Questions at a Tryptophan-Lined Surface: Refining a Minibinder for a DUF3024 Protein

The surface our binder covers is a sheet edge and its neighboring loops, rich in tryptophan and dotted with acidic residues and arginines. It belongs to a DUF3024 domain-containing protein from Micromonosporaceae. Every structure and every binding effect discussed here is computed, not measured.

Target sequence: MADTLHRTTRVRVFDRAGPGTPTQKRRTRRPALADERAPEALIHLREALAPRPDTQVMDWMEWPVLWLELLGPDDARSTTPGLLHCGWLRWGSDGDLELRNPTAIVQWLTRWAPAATAAIAE
Starting binder sequence: MKRVKIKYDLKNKEPVEVTNEGLSKGQYIGVNKKGDVFKKYKEDGKVVIEKVSADNLSLAEKVEKALKRFKFRIIKVEEKDGYLYIYYLIN

Co-folded model of the target and the binder:
Amino acid sequence: MADTLHRTTRVRVFDRAGPGTPTQKRRTRRPALADERAPEALIHLREALAPRPDTQVMDWMEWPVLWLELLGPDDARSTTPGLLHCGWLRWGSDGDLELRNPTAIVQWLTRWAPAATAAIAE
Amino acid sequence: MKRVKIKYDLKNKEPVEVTNEGLSKGQYIGVNKKGDVFKKYKEDGKVVIEKVSADNLSLAEKVEKALKRFKFRIIKVEEKDGYLYIYYLIN
Repeated sequence: MADTLHRTTRVRVFDRAGPGTPTQKRRTRRPALADERAPEALIHLREALAPRPDTQVMDWMEWPVLWLELLGPDDARSTTPGLLHCGWLRWGSDGDLELRNPTAIVQWLTRWAPAATAAIAE
Repeated sequence: MKRVKIKYDLKNKEPVEVTNEGLSKGQYIGVNKKGDVFKKYKEDGKVVIEKVSADNLSLAEKVEKALKRFKFRIIKVEEKDGYLYIYYLIN
């Protein structure tokens, strides 16, 4: 997780439906709610997604409210974690991790992905 | 997305009703690596996480496993008047 966040050079934010996979009927990906490359945004994102060091890994029976597609150099895809209710982050097959500061990701979205804030207001 | 509710008789350990009904917003069910079942929700703006009873673990795990093939999720578990109510989302 920490290494992937450190290598991230671009983040795209999607609603619950996610970035999508191209199909025979749809050749393009779904539009993002936000698309950030600013170094300040990426530094703050790494802090906002930091897990609690003592967190127990969970499998919460919910669908993410938002997806955060993380891209490395040359837009190489690494992973697309999902933001869950109550301050948790779905990190692929590693499971669900509790965020150290759940307020930080709300603040990050408000500043860098304002189109996504409606999804987290509930 | 479909919502599914199972009403389970705790005394007789059998399902009594399966319906596609709405689920209470704001409550979520999860399992850890040991198979313990937890519920999370917000109360007065604070996150609450509590462990669900051991009898409910067996049923929730079985239903989750069976329904994962249909991309469903358990959203809520309630215990009331001798019944266990399990709510699911199915894509």

In the starting model, the binder's strands 3, 4 and 5 do most of the work. I29 and V31 pair backbone to backbone with the target's M61 and D59. F38, K40 and I49 lie against W60, and Y28 reaches E62 and H85. Now, what happens when we change the binder?

1. Problem: Binder K40, on strand 4, packs against target W60, C86 and W88, forms a salt bridge with E62 and hydrogen-bonds to the backbone of H85. Would the K40→P mutant bind the target weaker than the running best, or stronger?
Solution: Weaker, by prediction, so the starting design remains the running best. The model places P40 without confidence, so no new contact can be relied on. Proline has neither lysine's charge nor its length, which probably costs the link to E62.

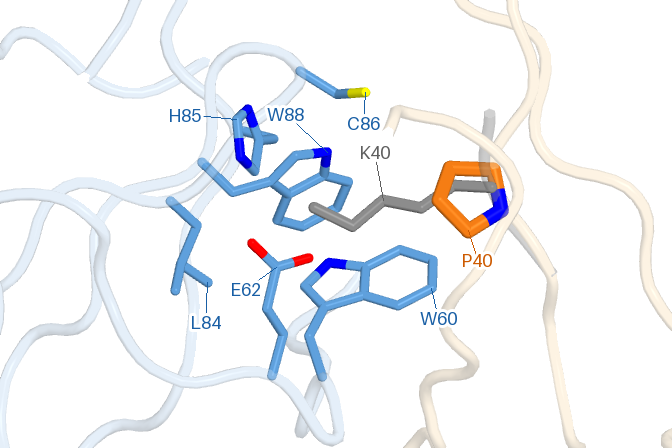
K40→P in close-up, with the old side chain gray, the new one orange and target residues W60, E62, L84, H85, C86 and W88 blue. Here and below, any dashes link polar atoms that lie close in one sampled model; the text goes by what most predictions agree on, which may be fewer bonds.

2. Problem: E21 sits in a binder loop and has no steady contact with the target. Can you tell me, please, whether predicted binding gets worse or better with the E21→P mutant?
Solution: Better, most likely, and P21 is carried forward. The new proline has no steady target contact either, though the modelled pose shifts. The contacts do not explain the gain.

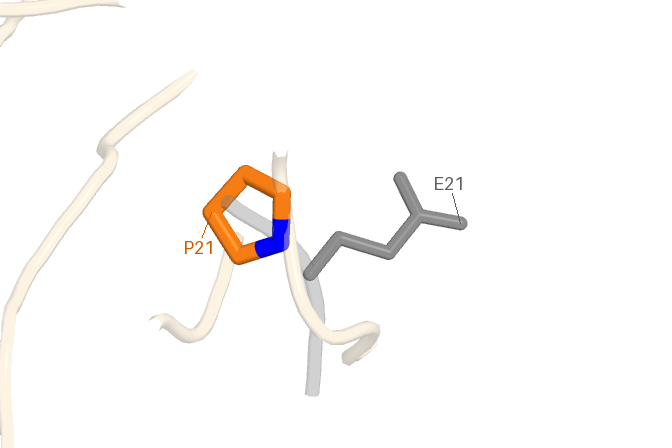
E21→P in close-up, where no target residue is close enough to be drawn.

3. Problem: E64, on helix 1, also lacks a steady target contact. What would you expect if E64→I were applied to the binder and then tested, computationally, against the target?
Solution: Expect roughly unchanged binding; the substitution is not kept. I64 makes no steady contact either. An exchange of charge for grease away from the interface plausibly matters little to the target.

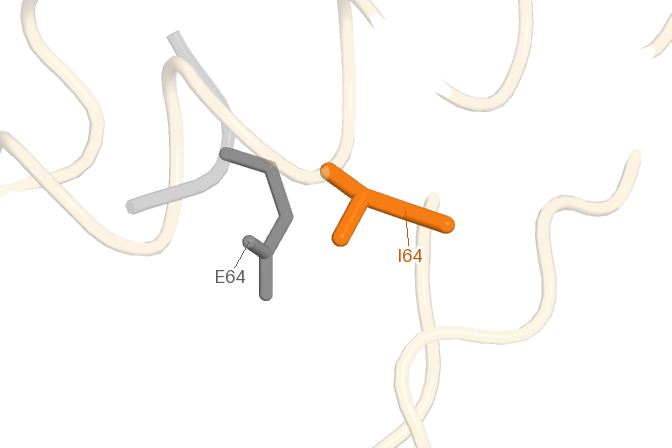
E64→I in close-up, with the old binder laid onto the new pose and no target residue close enough to be drawn.

4. Problem: Two substitutions arrive together. K33, in a loop, packs against target V57, and L67, on helix 1, packs against M61. Does K33→H with L67→W reduce the binder's predicted affinity?
Solution: No, it leaves it about as is, and the running best stands. H33 only grazes V57, W67 has no steady target contact, and the pose shifts. The lost contacts would suggest a penalty, but none is predicted, and the pair cannot tell us what each change does alone.

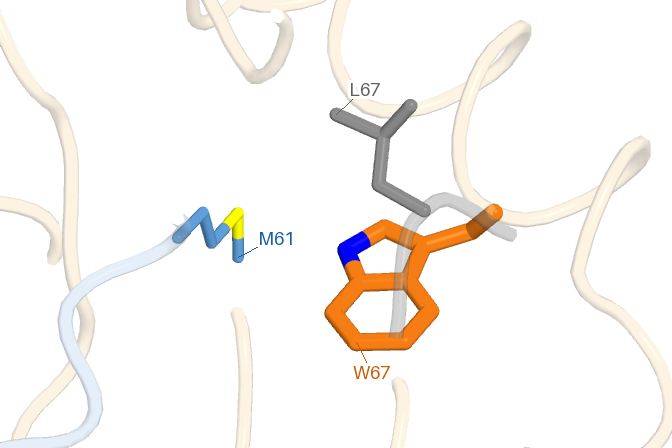
L67→W in close-up, with target residue M61.

5. Problem: Y28, on strand 3, packs against target E62 and H85 and hydrogen-bonds to H85. Tell me whether Y28→N leaves the binder binding the target better or worse than the running best.
Solution: Worse, according to the prediction, so Y28 stays. N28 still packs against E62 but loses H85 altogether, and the pose shifts. Asparagine is smaller and has no aromatic ring, which likely leaves it too little surface to replace tyrosine here.

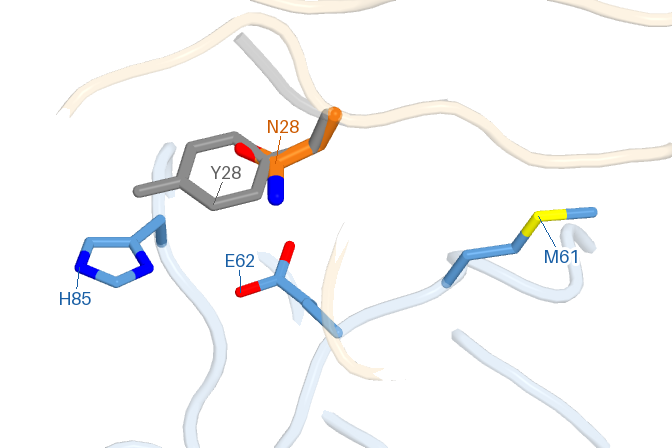
Y28→N in close-up, with target residues M61, E62 and H85.

6. Problem: K39, on strand 4, sits beside the busy K40 but only brushes target W60. Would the K39→I mutant bind the target weaker than the running best, or stronger?
Solution: Much stronger, by prediction, and I39 joins the running best. I39 itself still only brushes W60. The pose shifts, however, and contacts appear elsewhere: Y8 against M61, P15 against R90 and V18 against W63. These may account for the gain better than anything I39 touches directly.

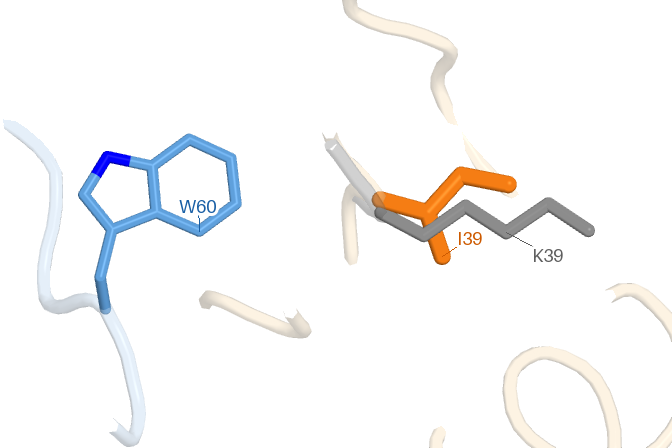
K39→I in close-up, with target residue W60.

7. Problem: Take Y28→T and K40→M together. Y28 now packs against target E62, H85 and C86 and hydrogen-bonds to H85; K40 packs against W60 and C86, bridges to E62 and hydrogen-bonds to the backbone of H85. Can you tell me, please, whether predicted binding gets worse or better?
Solution: Most likely neither, and the double mutant is set aside. T28 packs against W60, while M40 packs against W60, C86 and W88. Y8 gains packing and a hydrogen bond with D59, and the backbone of P21 hydrogen-bonds to R16. These gains perhaps offset the lost polar links, but the two substitutions are not separated.

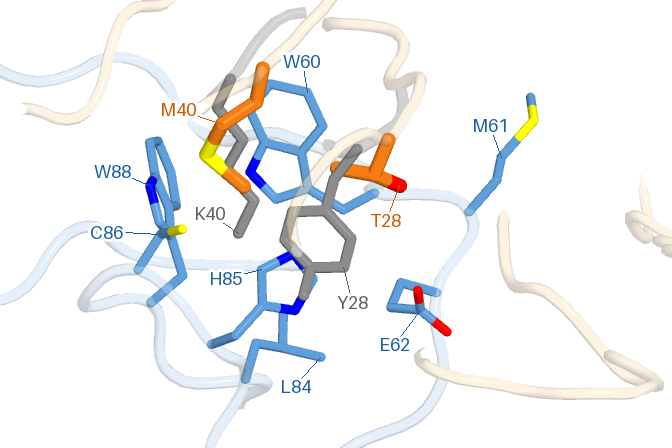
K40→M and Y28→T in close-up, with target residues W60, M61, E62, L84, H85, C86 and W88.

8. Problem: F38, on strand 4, packs against target Q56, M58 and W60; I86, on strand 7, lightly touches M61. What would you expect if F38→V and I86→V were applied together?
Solution: Expect roughly unchanged binding in the prediction, with no change to the running best. V38 keeps M58 and W60 but not Q56, and V86 has no steady contact. N32 also loses its hydrogen bond to Q56, and I49 its packing on W60. Valine is smaller but still greasy, which may be enough to hold the pair level.

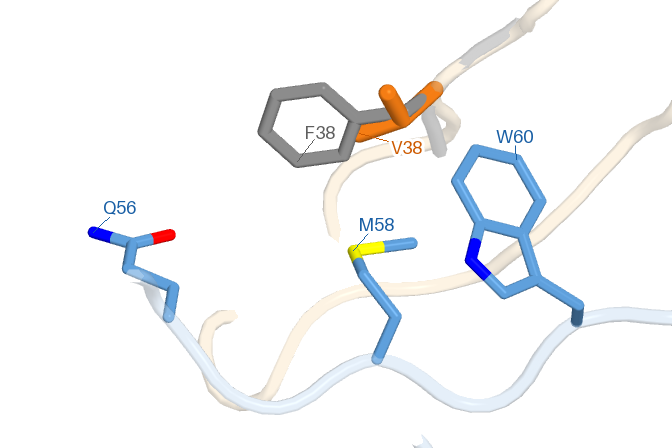
F38→V in close-up, with target residues Q56, M58 and W60.

9. Problem: Return to K40, which packs against target W60 and C86, bridges to E62 and hydrogen-bonds to the backbone of H85. Does K40→R reduce the binder's predicted affinity?
Solution: No, it leaves it about as is, so lysine remains. R40 keeps the salt bridge, the hydrogen bond and W60, and exchanges C86 for W88; Y28 also lets go of C86. Arginine carries the same positive charge, which likely explains the even result.

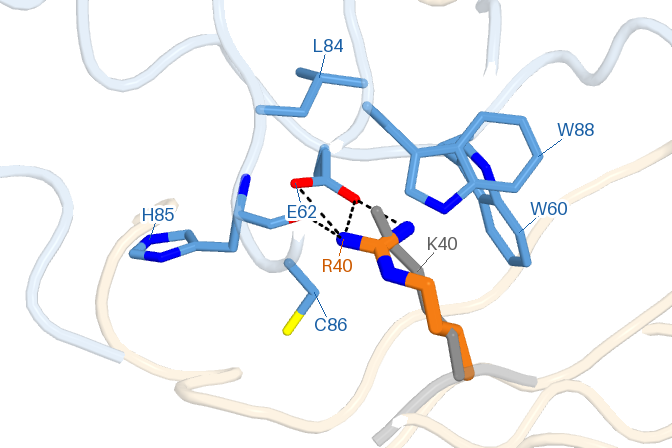
K40→R in close-up, with target residues W60, E62, L84, H85, C86 and W88.

10. Problem: Y8, on strand 1, packs against target M61, and G22, in a loop, merely brushes R16. Tell me whether Y8→F with G22→D leaves the binder binding the target better or worse than the running best.
Solution: Better, by prediction, and both substitutions are carried forward. F8 packs against D59 and M61, while D22 forms a salt bridge with R16. Opposite charges suit each other at that second site, a plausible contribution, though the gain belongs to the pair.

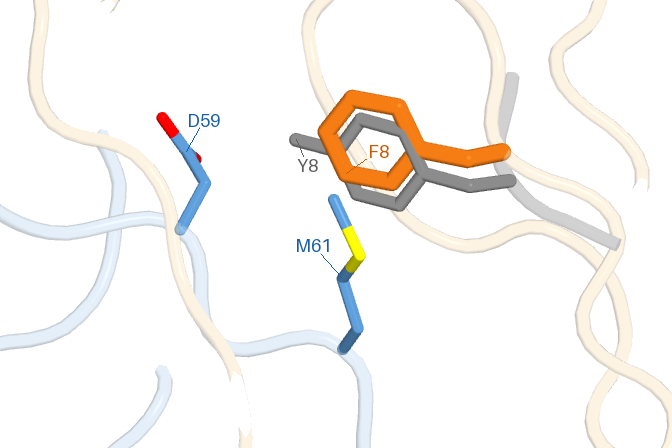
Y8→F in close-up, with target residues D59 and M61.

11. Problem: I90, in a loop near the binder's end, has no steady target contact. Would the I90→V mutant bind the target weaker than the running best, or stronger?
Solution: Probably neither; the prediction is roughly equal, and I90 stays. V90 touches nothing steadily, although N32 loses its packing on Q56. One greasy side chain replaces another of similar size, so a small effect is unsurprising.

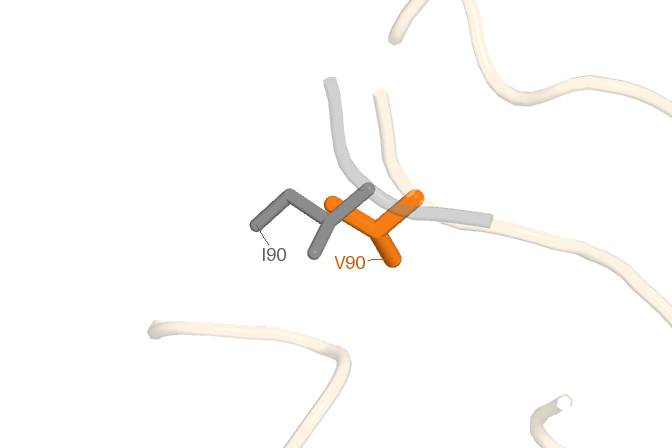
I90→V in close-up, where no target residue is close enough to be drawn.

12. Problem: G30, on strand 3, lightly touches target M58, D59, W60 and M61, and F38 packs against Q56, M58 and W60. Can you tell me, please, whether predicted binding gets worse or better with G30→I and F38→H together?
Solution: Much worse, most likely, and neither is kept. The model cannot place I30 or H38 with confidence. Isoleucine adds bulk where glycine had none, and histidine is more polar than phenylalanine; either could contribute, but the pair leaves the blame unassigned.

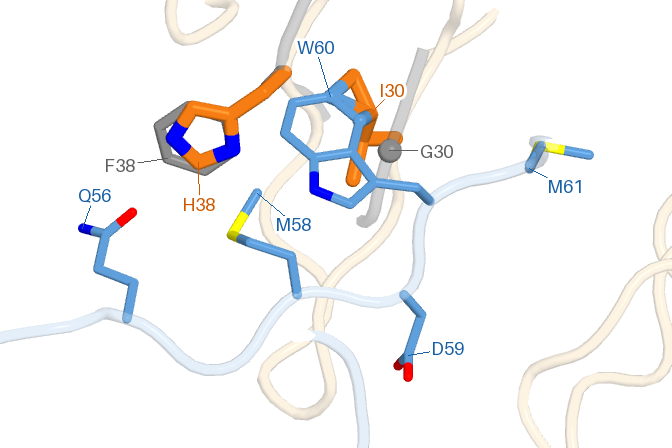
F38→H and G30→I in close-up, with target residues Q56, M58, D59, W60 and M61.

13. Problem: E14, on strand 2, barely meets target S93. What would you expect if E14→R were applied to the binder?
Solution: Expect roughly unchanged binding, by prediction; E14 stays. R14 bridges to D59 and D96, packs against R90 and hydrogen-bonds to the backbone of G92, and K13 now packs against D59. Yet R14 also sits near R90's like charge, while N32, I49 and I86 lose packing on Q56, W60 and M61. Gains and losses may cancel.

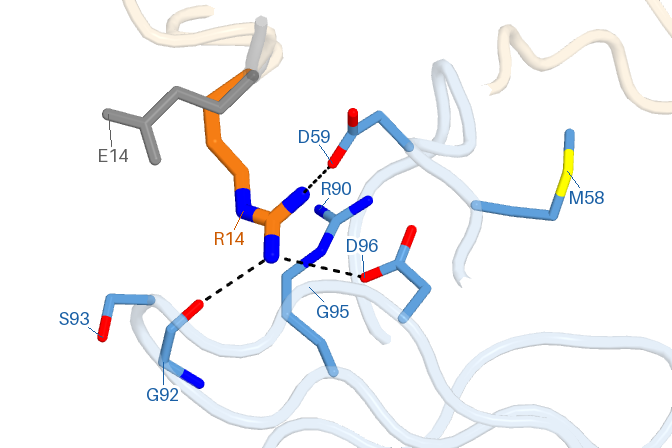
E14→R in close-up, with target residues M58, D59, R90, G92, S93, G95 and D96.

14. Problem: Next door, K13 only skims target D59. Does K13→R reduce the binder's predicted affinity?
Solution: No, it leaves it about as is, and the running best is unchanged. R13 packs more firmly against D59. The positive charge was already there, so the substitution perhaps offers little that is new.

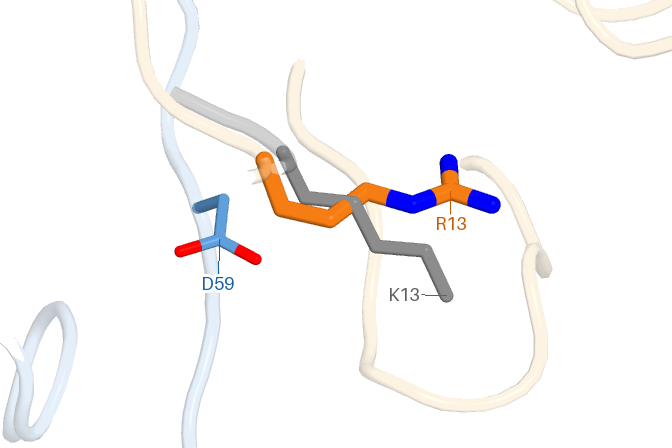
K13→R in close-up, with target residue D59.

15. Problem: I49, on strand 5, packs against target W60 and W88. Tell me whether I49→S leaves the binder binding the target better or worse than the running best.
Solution: Far worse, in the prediction, so I49 is retained. S49 just grazes W60, and V18 loses its packing on W63. Serine is small and polar, probably a poor partner for two tryptophans.

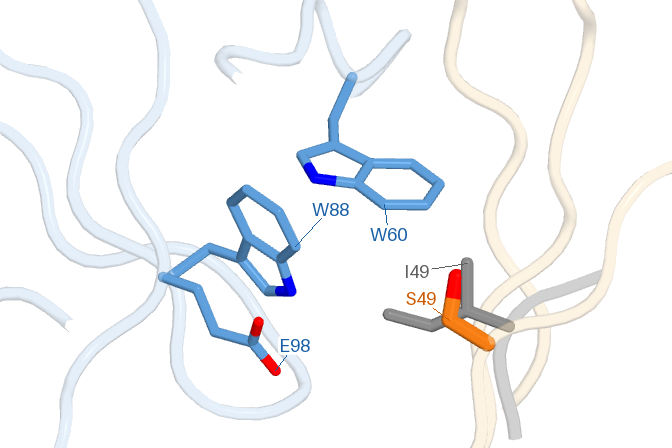
I49→S in close-up, with target residues W60, W88 and E98.

16. Problem: K33 now packs against target V57 and forms a salt bridge with D59. Would the K33→R mutant bind the target weaker than the running best, or stronger?
Solution: Probably neither; predicted binding is roughly equal, and K33 stays. R33 keeps both contacts and adds packing on D59. K13 gains D59 as well, while I86 loses M61. With the positive charge preserved, a level result is reasonable.

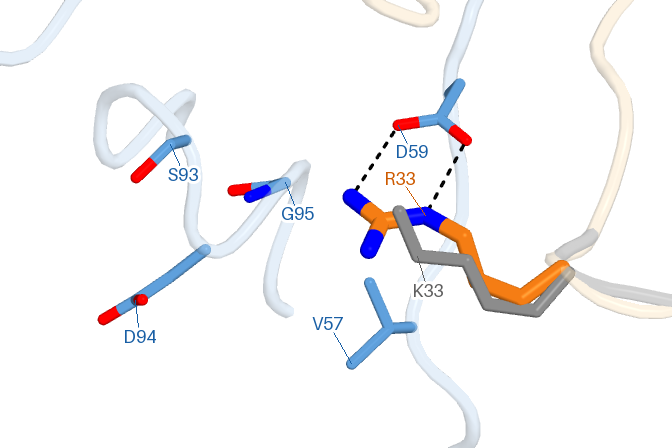
K33→R in close-up, with target residues V57, D59, S93, D94 and G95.

The overall best is therefore the mutant from the tenth question, carrying E21→P, K39→I, Y8→F and G22→D. It is predicted to bind far better than the starting design.

Final binder sequence: MKRVKIKFDLKNKEPVEVTNPDLSKGQYIGVNKKGDVFIKYKEDGKVVIEKVSADNLSLAEKVEKALKRFKFRIIKVEEKDGYLYIYYLIN

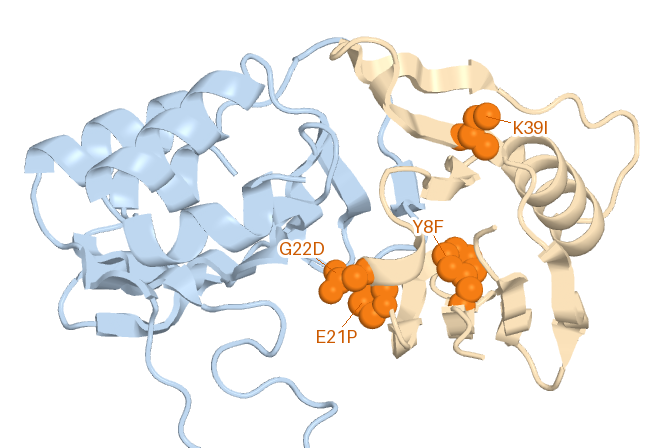
The whole final complex, with the target pale blue, the binder pale orange and the side chains that differ from the start shown as orange spheres.

So what does this target want from a binder? The predictions favor a greasy side chain at position 49, against W60 and W88; a small polar one there is costly. Position 38 also appears to want grease: valine holds level and histidine falls far behind, though each came with a partner. At position 40, lysine and arginine both suit E62 and the tryptophans, and proline is best avoided. Methionine also held level there, but alongside Y28→T, so the charge is not proven essential.

At position 28, keep tyrosine's broad aromatic surface near E62 and H85. Asparagine weakens predicted binding, while threonine was tried only with K40→M. Isoleucine at 39 and proline at 21 are favored, although their own contacts do not say why. Phenylalanine at 8, facing D59 and M61, and an acid at 22, facing R16, are favored as a pair. Positions 13 and 33 accept either lysine or arginine near D59. Bulk at 30 is a risk, not a settled fault, since it was tested only beside F38→H.